# Nanobody mutations at the surface of a YegP family protein

The nanobody in this study covers a patch of strands and adjoining loops on its target, a bacterial YegP family protein. The patch combines exposed aromatic rings with polar and charged side chains. All structures and changes in binding described here come from computation, not experiment.

Target sequence: MSAYFKLFKASNGQYFFTLHSSGNHETVLNASETYHTKQGAQNGIDSVKSNAPAASNYTKQTDASGQYRFRLQAQNNKAIGVSEAYTTAQNRDNGITWVMNNAPGATTVDHT

Starting nanobody sequence: QVQLQESGGGLVQAGGSLRLSCAASGSILLIPKMGWYRQAPGKQRELVAAITFTGRIIYANSVKGRFTISRDNAANTVYLQMNSLKPEDTAVYYCNVEIFDDSGRFQEYWGQGTQVTVSS

The two are predicted to dock like this:
């Protein structure tokens, strides 16, 4: 099962990325913010790839509705990605493992 | 700072139709993904359908061919047309939106839920 990033330009001129599973094409990770330039968004993708392998870069949250999420952080503790919502903590933890294993080798599909 | 307005739920006979809507308003730069989840008593909340700002659509297997999701980007509104309803579709339906706010930060919002009841 491989993974890919999508890189987008929104109608307002800003850029963002998403990380997807190739098997079901579901979004696994969203950029935690938009970027003013395409290169900024690409740097964000590269940061996800480089930070994904280390479990210590992940933080776990439960939102107010009881859904589970994780965030991937850069070494300066800045969030670079926010997961989809999961209905169980186990599925959220499986999502972390999936990102750790699959994001570093993912290719980018440029939709800009 | 973002508000969700859900509507369209209610009681319907099996085989009937309902259309849910959810309008997002407030501090919104763009909305990458909108969708619907549902939760029946004693069950986990599950994805029903989602639609991205590029128009890519995901359906749960249990609703494929009966439900249609769409969005109106000018109105920041997502719709769920539910046809051929079954008693098994009875649940509280929740709107879910993923948003970049005016500062460019990713945020997620959930609606309060709307009850859909399908009588046999």
């Amino acid at each position: 099962m491989s993974a890919y990033f999508k890189l987008f330009k929104a109608s307002n001129g800003q850029y963002f990325f998403t990380l997807h599973s190739s098997g079901n094409h579901e979004t696994v990770l969203n950029a935690s913010e938009t970027y003013h330039t395409k290169q900024g968004a690409q740097n964000g993708i590269d940061s996800v790839k480089s930070n994904a392998p280390a479990a210590s870069n992940y933080t776990k949250q439960t939102d107010a509705s009881g859904q589970y999420r994780f965030r991937l952080q850069a070494q300066n503790n800045k969030a670079i990605g926010v997961s989809e919502a999961y209905t169980t903590a186990q599925n959220r933890d499986n999502g972390i493992t999936w990102v750790m294993n699959n994001a570093p080798g993912a290719t980018t599909v440029d939709h800009t | 700072q973002v508000q969700l307005q859900e509507s369209g739920g209610g009681l319907v006979q099996a085989g009937g139709s309902l259309r849910l809507s959810c309008a997002a308003s407030g501090s919104i730069l763009l909305i990458p993904k909108m969708g619907w989840y549902r939760q029946a008593p004693g069950k986990q909340r599950e994805l029903v359908a989602a639609i991205t700002f590029t128009g890519r659509i995901i359906y749960a297997n249990s609703v494929k061919g009966r439900f249609t999701i769409s969005r109106d980007n000018a109105a920041n509104t997502v719709y769920l047309q539910m046809n051929s309803l079954k008693p098994e579709d009875t649940a509280v339906y929740y709107c879910n939106v993923e948003i970049f706010d005016d500062s460019g930060r990713f945020q997620e919002y959930w609606g309060q839920g709307t009850q859909v009841t399908v009588s046999s």

Residues are numbered sequentially along each chain, not by an antibody scheme. In the starting complex, the binder's CDR1 and CDR2 loops lie around target Phe8 and Phe16, while CDR3 runs along target Asn30 to Thr34 and reaches Arg69. Each variant carries one mutation and is compared with the reference, the best design up to that point.

## 1. Arginine in place of binder Ile58

Ile58, in CDR2, only grazes target Glu26. With arginine in its place, predicted binding is stronger than for the starting design, and this variant becomes the reference. Arg58 rests against Glu26 and forms a salt bridge with it, while binder Thr54 loses contact with target Phe8. The gain probably comes from a long, positive side chain reaching an acidic group that isoleucine cannot pair with.

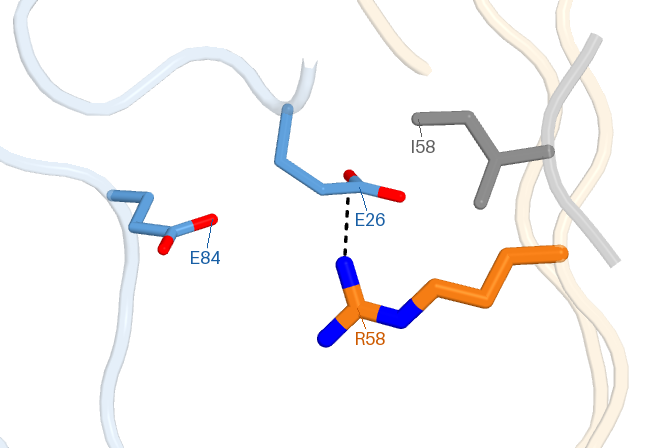
Arginine (orange) in place of binder Ile58 (gray), with target Glu26 and Glu84 in blue. The close-ups each come from a single predicted structure, whose polar contacts are dashed; the text goes by what most predictions agree on, which may be fewer bonds.

## 2. Lysine in place of binder Phe100

Phe100, in CDR3, packs against target Phe16, Glu33 and Thr34. If lysine takes its place, the reference is expected to be by far the better binder. The variant yields no reliable pose, so its contacts cannot be read. A flexible, charged chain is probably a poor substitute for a broad ring beside Phe16, even with an acidic residue nearby.

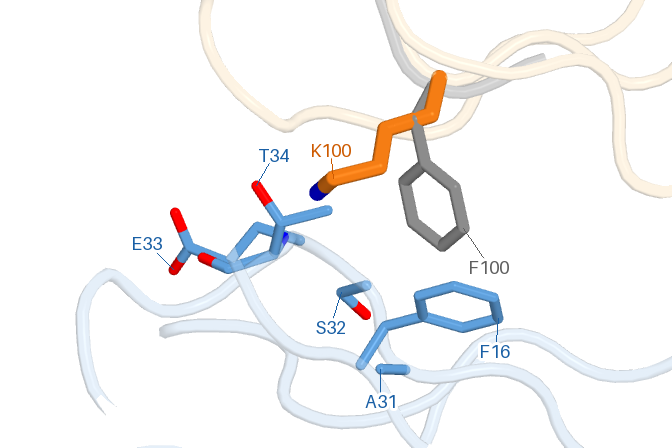
Lysine in place of binder Phe100, overlaid on the reference pose, with target Phe16 and Ala31 to Thr34.

## 3. Tyrosine in place of binder Leu29

Leu29, in CDR1, rests on Asn12 in a target loop. In the tyrosine variant, the modelled association is much weaker than in the reference. No dependable placement of the binder emerges. One possible reason is that the large, rigid ring does not fit where leucine meets the loop.

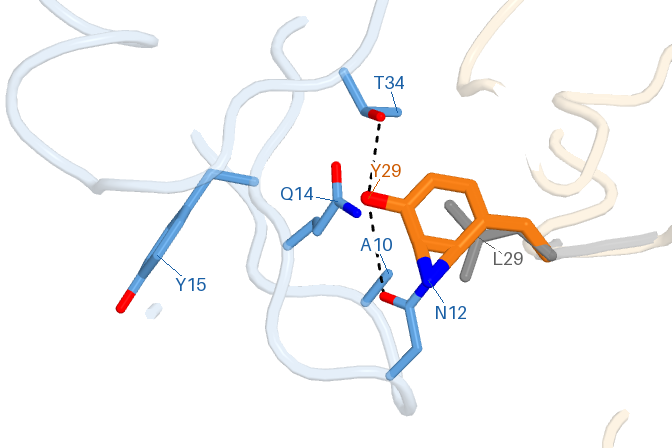
Tyrosine in place of binder Leu29, with target Ala10, Asn12, Gln14, Tyr15 and Thr34.

## 4. Leucine in place of binder Phe106

Phe106, in CDR3, lies against target Asn30, Ser32 and Val82, and its backbone hydrogen-bonds to that of Ser32. Predicted affinity falls sharply with leucine here, and the pose becomes uncertain. Leucine is still hydrophobic, which suggests that the site also needs the size or flat shape of the ring.

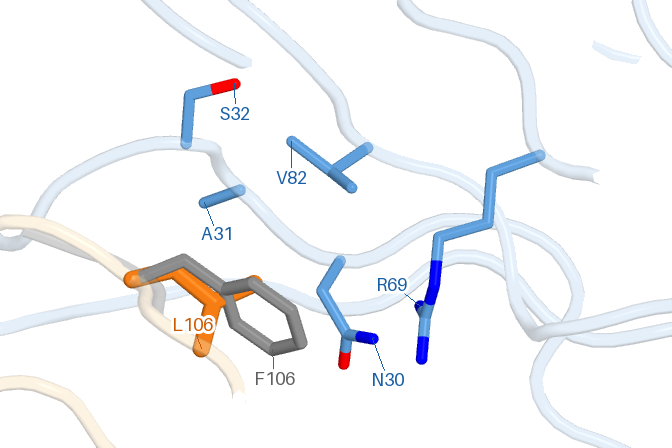
Leucine in place of binder Phe106, with target Asn30, Ala31, Ser32, Arg69 and Val82.

## 5. Tyrosine in place of binder Phe106

This mutation adds a hydroxyl to the ring that covers target Asn30, Ser32 and Val82. With tyrosine present, computed binding is far weaker than for the reference. Again there is no trustworthy pose. An aromatic ring alone appears insufficient, perhaps because the hydroxyl finds neither room nor a hydrogen-bond partner.

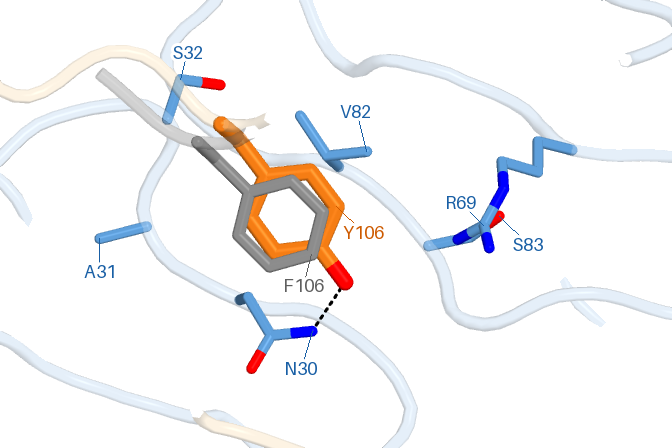
Tyrosine in place of binder Phe106, with target Asn30, Ala31, Ser32, Arg69, Val82 and Ser83.

## 6. Isoleucine in place of binder Leu29

Isoleucine is the same size as the leucine that touches target Asn12, but branches closer to the backbone. If it is substituted, the variant is predicted to roughly match the reference, which is retained. Ile29 keeps the Asn12 contact. Elsewhere, binder Thr54 regains target Phe8 and binder Phe100 reaches target Ala31, without a clear benefit. Position 29 seems to accept either aliphatic shape, though not the bulkier tyrosine.

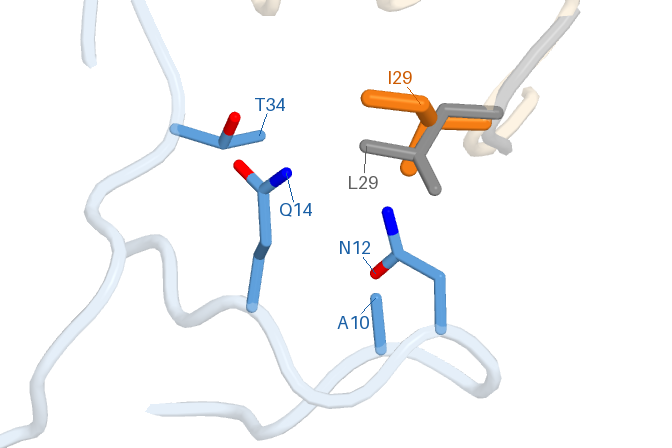
Isoleucine in place of binder Leu29, with target Ala10, Asn12, Gln14 and Thr34.

## 7. Glutamine in place of binder Phe53

Phe53, in CDR2, contacts the rings of target Phe8 and Phe16. In the glutamine variant, the predicted interaction is weaker than in the reference. The binder cannot be placed with confidence. A flexible polar amide would be expected to cover this aromatic surface less well than a ring does.

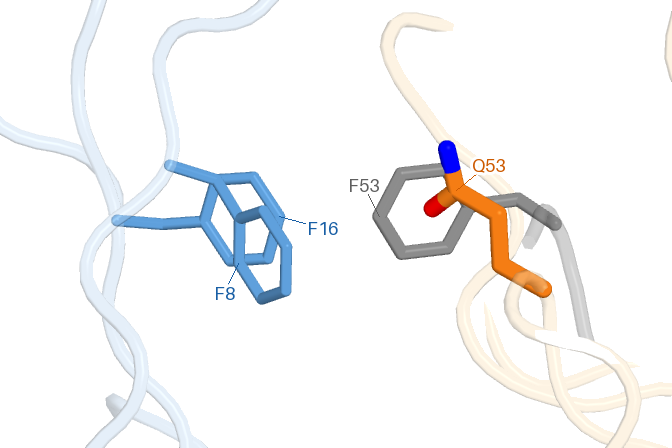
Glutamine in place of binder Phe53, with target Phe8 and Phe16.

## 8. Aspartate in place of binder Glu108

Glu108, in CDR3, forms a salt bridge with target Arg69 but also sits near the like charge of target Asp63. Computed affinity is essentially level with aspartate here, so the reference stands. Asp108 packs against Arg69, keeps the salt bridge and remains close to Asp63, while binder Arg58 gains a salt bridge to target Glu84. Shortening the side chain apparently leaves the balance of attraction and repulsion intact.

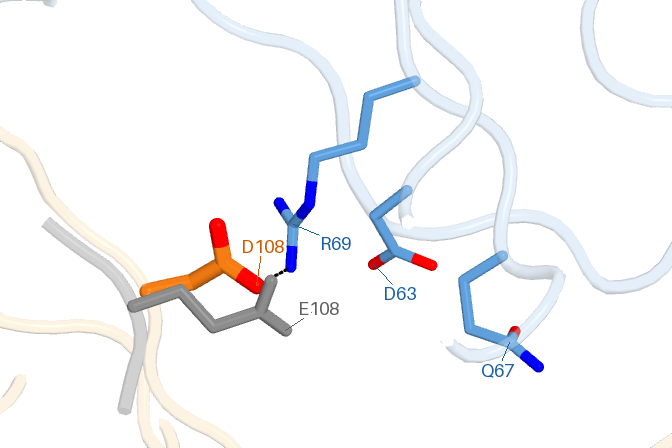
Aspartate in place of binder Glu108, with target Asp63, Gln67 and Arg69.

## 9. Leucine in place of binder Pro32

Pro32, in CDR1, touches target Phe16 in the starting complex but makes no consistent contact in the current reference. With leucine in its place, predicted binding is much stronger, and this variant becomes the reference, retaining Arg58.

Leu32 packs against Phe16. Binder Thr54 also meets target Phe8, and binder Phe100 meets target Ala31. Those secondary contacts appeared in variant 6 without a gain, so the likelier cause is the longer hydrophobic side chain filling space beside Phe16.

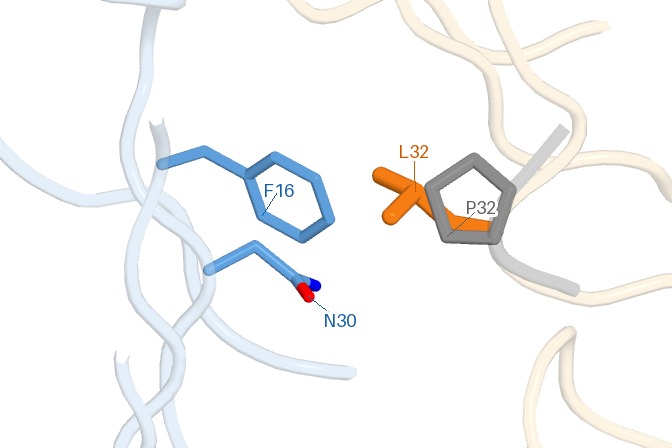
Leucine in place of binder Pro32, with target Phe16 and Asn30.

## 10. Histidine in place of binder Phe53

Histidine puts a smaller, more polar ring where Phe53 meets target Phe8 and Phe16. If this exchange is made, the variant is expected to bind about as well as the reference, which keeps Phe53. His53 contacts both target rings. Taken with the glutamine result, this suggests that a flat ring matters more here than strict hydrophobicity.

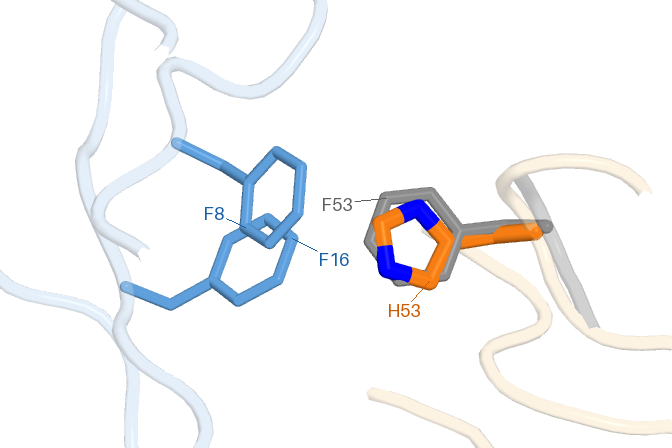
Histidine in place of binder Phe53, with target Phe8 and Phe16.

## 11. Isoleucine in place of binder Phe106

A branched aliphatic chain replaces the ring lying on target Asn30, Ser32 and Val82. In this variant, the modelled association is far weaker than in the reference. Ile106 touches the same residues and keeps the backbone hydrogen bond to target Ser32, so the contacts alone do not explain the loss. Together with the leucine and tyrosine results, it points to a site closely fitted to phenylalanine.

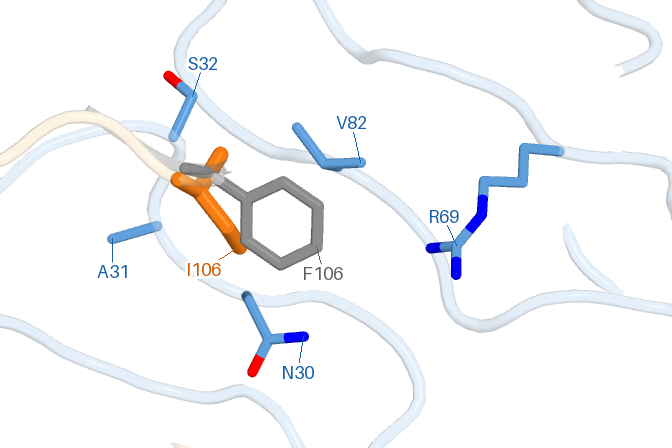
Isoleucine in place of binder Phe106, with target Asn30, Ala31, Ser32, Arg69 and Val82.

## 12. Serine in place of binder Leu32

Leu32 lies against target Phe16 in the reference. Predicted affinity drops steeply with serine at this position. The serine has no stable contact with the target, and binder Phe100 loses its contact with target Ala31. A short, polar side chain probably leaves the space beside Phe16 unfilled.

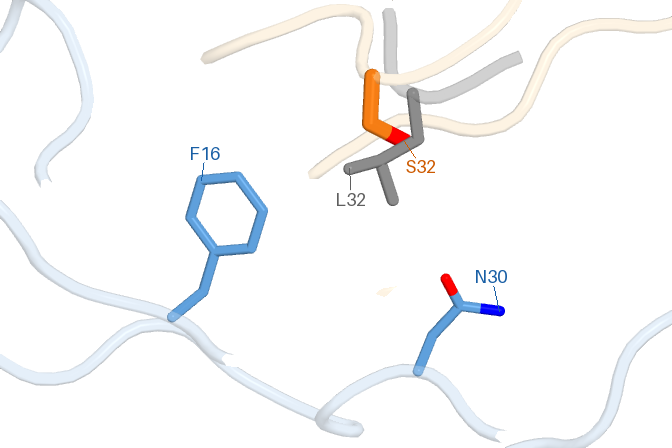
Serine in place of binder Leu32, with target Phe16 and Asn30.

## 13. Tryptophan in place of binder Phe53

Tryptophan enlarges the ring system that faces target Phe8 and Phe16. With it in place, computed binding is weaker than for the reference. Trp53 still packs on both residues, so no missing contact accounts for the decline. Since histidine is tolerated, the site may suit a single ring better than a fused pair.

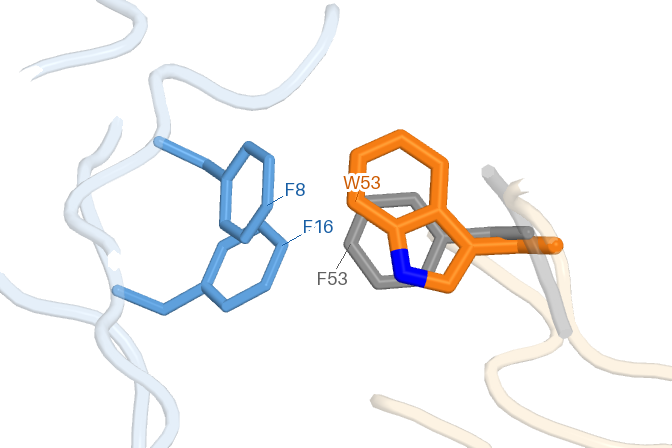
Tryptophan in place of binder Phe53, with target Phe8 and Phe16.

## 14. Valine in place of binder Leu32

Valine is a shorter hydrophobic alternative to the leucine that contacts target Phe16. If it is introduced, the reference is predicted to remain the better binder. Val32 no longer packs on Phe16 and only brushes target Asn30. The loss is smaller than with serine, consistent with a side chain that has suitable chemistry but too little reach.

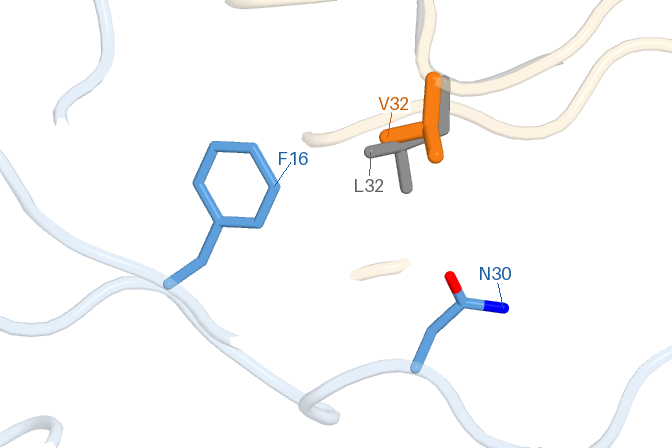
Valine in place of binder Leu32, with target Phe16 and Asn30.

## 15. Histidine in place of binder Leu32

Here a polar ring replaces the aliphatic chain resting on target Phe16. In the histidine variant, the predicted interaction is much weaker than in the reference. His32 makes only glancing contact with target Phe16, Thr18 and Asn30, and binder Phe100 loses target Ala31. Size alone seems insufficient, and close packing here probably requires leucine's shape and nonpolar surface.

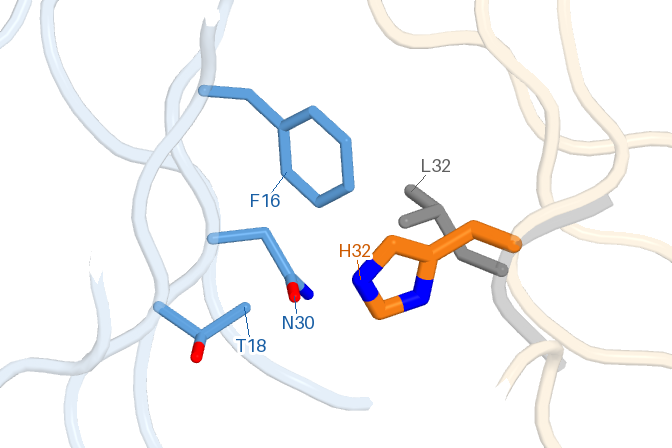
Histidine in place of binder Leu32, with target Phe16, Thr18 and Asn30.

## 16. Glutamate in place of binder Thr54

Thr54, in CDR2, packs against target Phe8. Computed affinity rises with glutamate here, and this variant becomes the reference, retaining Arg58 and Leu32. Glu54 preserves the Phe8 contact and adds a salt bridge to target Lys6. That pairing is the likely source of the gain, and it may also offset repulsion between Lys6 and the nearby binder Arg56.

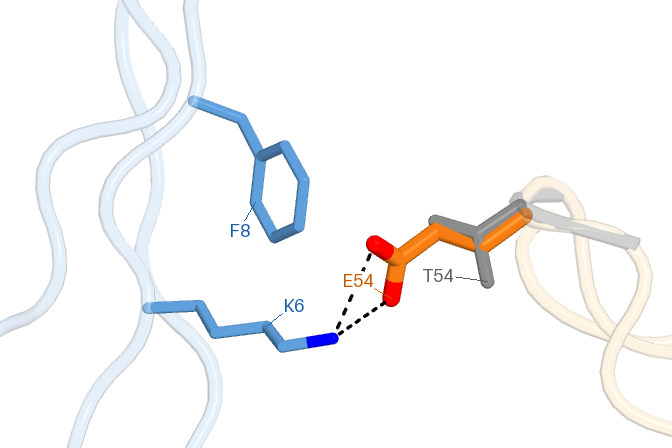
Glutamate in place of binder Thr54, with target Lys6 and Phe8.

## 17. Lysine in place of binder Phe100

The mutation from variant 2 is applied to the current reference, where Phe100 contacts target Phe16, Ala31, Glu33 and Thr34. With lysine in place, predicted binding is far weaker, and the reference is kept.

This time the contacts can be read. Lys100 packs on Phe16 and Thr34 and hydrogen-bonds to the backbone of Ala31 and Glu33, but forms no salt bridge. Binder Phe106 stops packing on target Ser32 and touches Arg69. The new hydrogen bonds apparently cannot repay the loss of the ring and the cost of partly burying a charge.

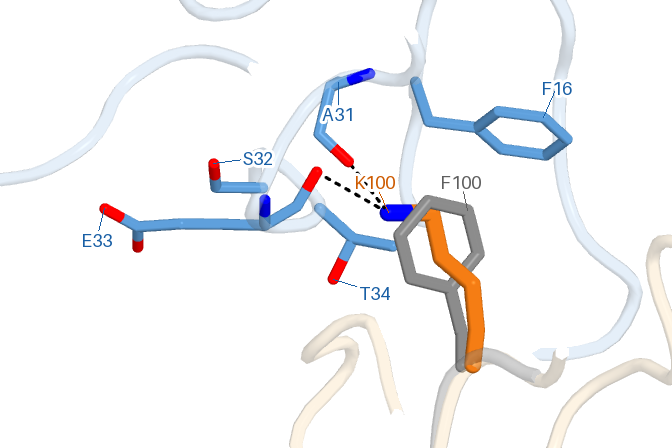
Lysine in place of binder Phe100, with target Phe16 and Ala31 to Thr34.

## The best design and what the target favors

The best design is variant 16, with arginine in place of Ile58, leucine in place of Pro32 and glutamate in place of Thr54. It is predicted to bind far better than the starting nanobody, and its interface is modelled with confidence.

Final sequence: QVQLQESGGGLVQAGGSLRLSCAASGSILLILKMGWYRQAPGKQRELVAAITFEGRIRYANSVKGRFTISRDNAANTVYLQMNSLKPEDTAVYYCNVEIFDDSGRFQEYWGQGTQVTVSS

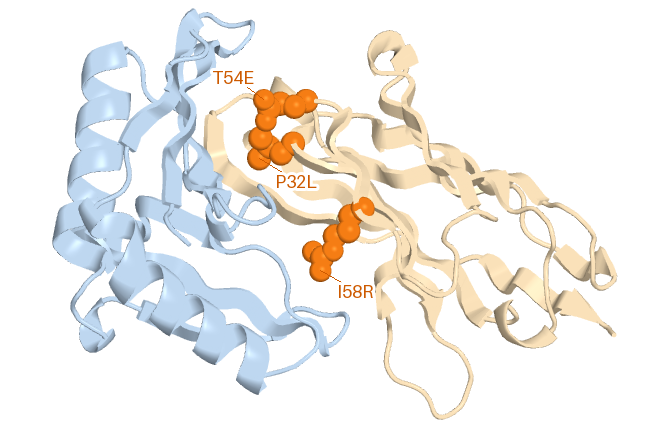
The whole final complex, with the target in pale blue, the binder in pale orange and the side chains that differ from the start as orange spheres.

The predictions favor close, largely hydrophobic packing around target Phe16, supplied by binder Leu30, Leu32, Phe53 and Phe100. Leucine is the best residue tried at position 32, while position 53 prefers a single ring, either phenylalanine or histidine. Phenylalanine is favored at 100 and at 106, where it covers target Asn30, Ser32 and Val82 alongside backbone hydrogen bonds from CDR3. Position 29 accepts leucine or isoleucine.

Around this core, the predictions favor complementary charges. Binder Glu54 pairs with target Lys6, and either acidic residue at 108 pairs with target Arg69. Binder Arg58 faces an acidic region, pairing with target Glu26 when first introduced and with Glu84 in the final model.

The substitutions predicted to weaken binding, and so best avoided, are tyrosine at binder position 29, short or polar side chains at 32, glutamine or tryptophan at 53, lysine at 100, and leucine, isoleucine or tyrosine at 106.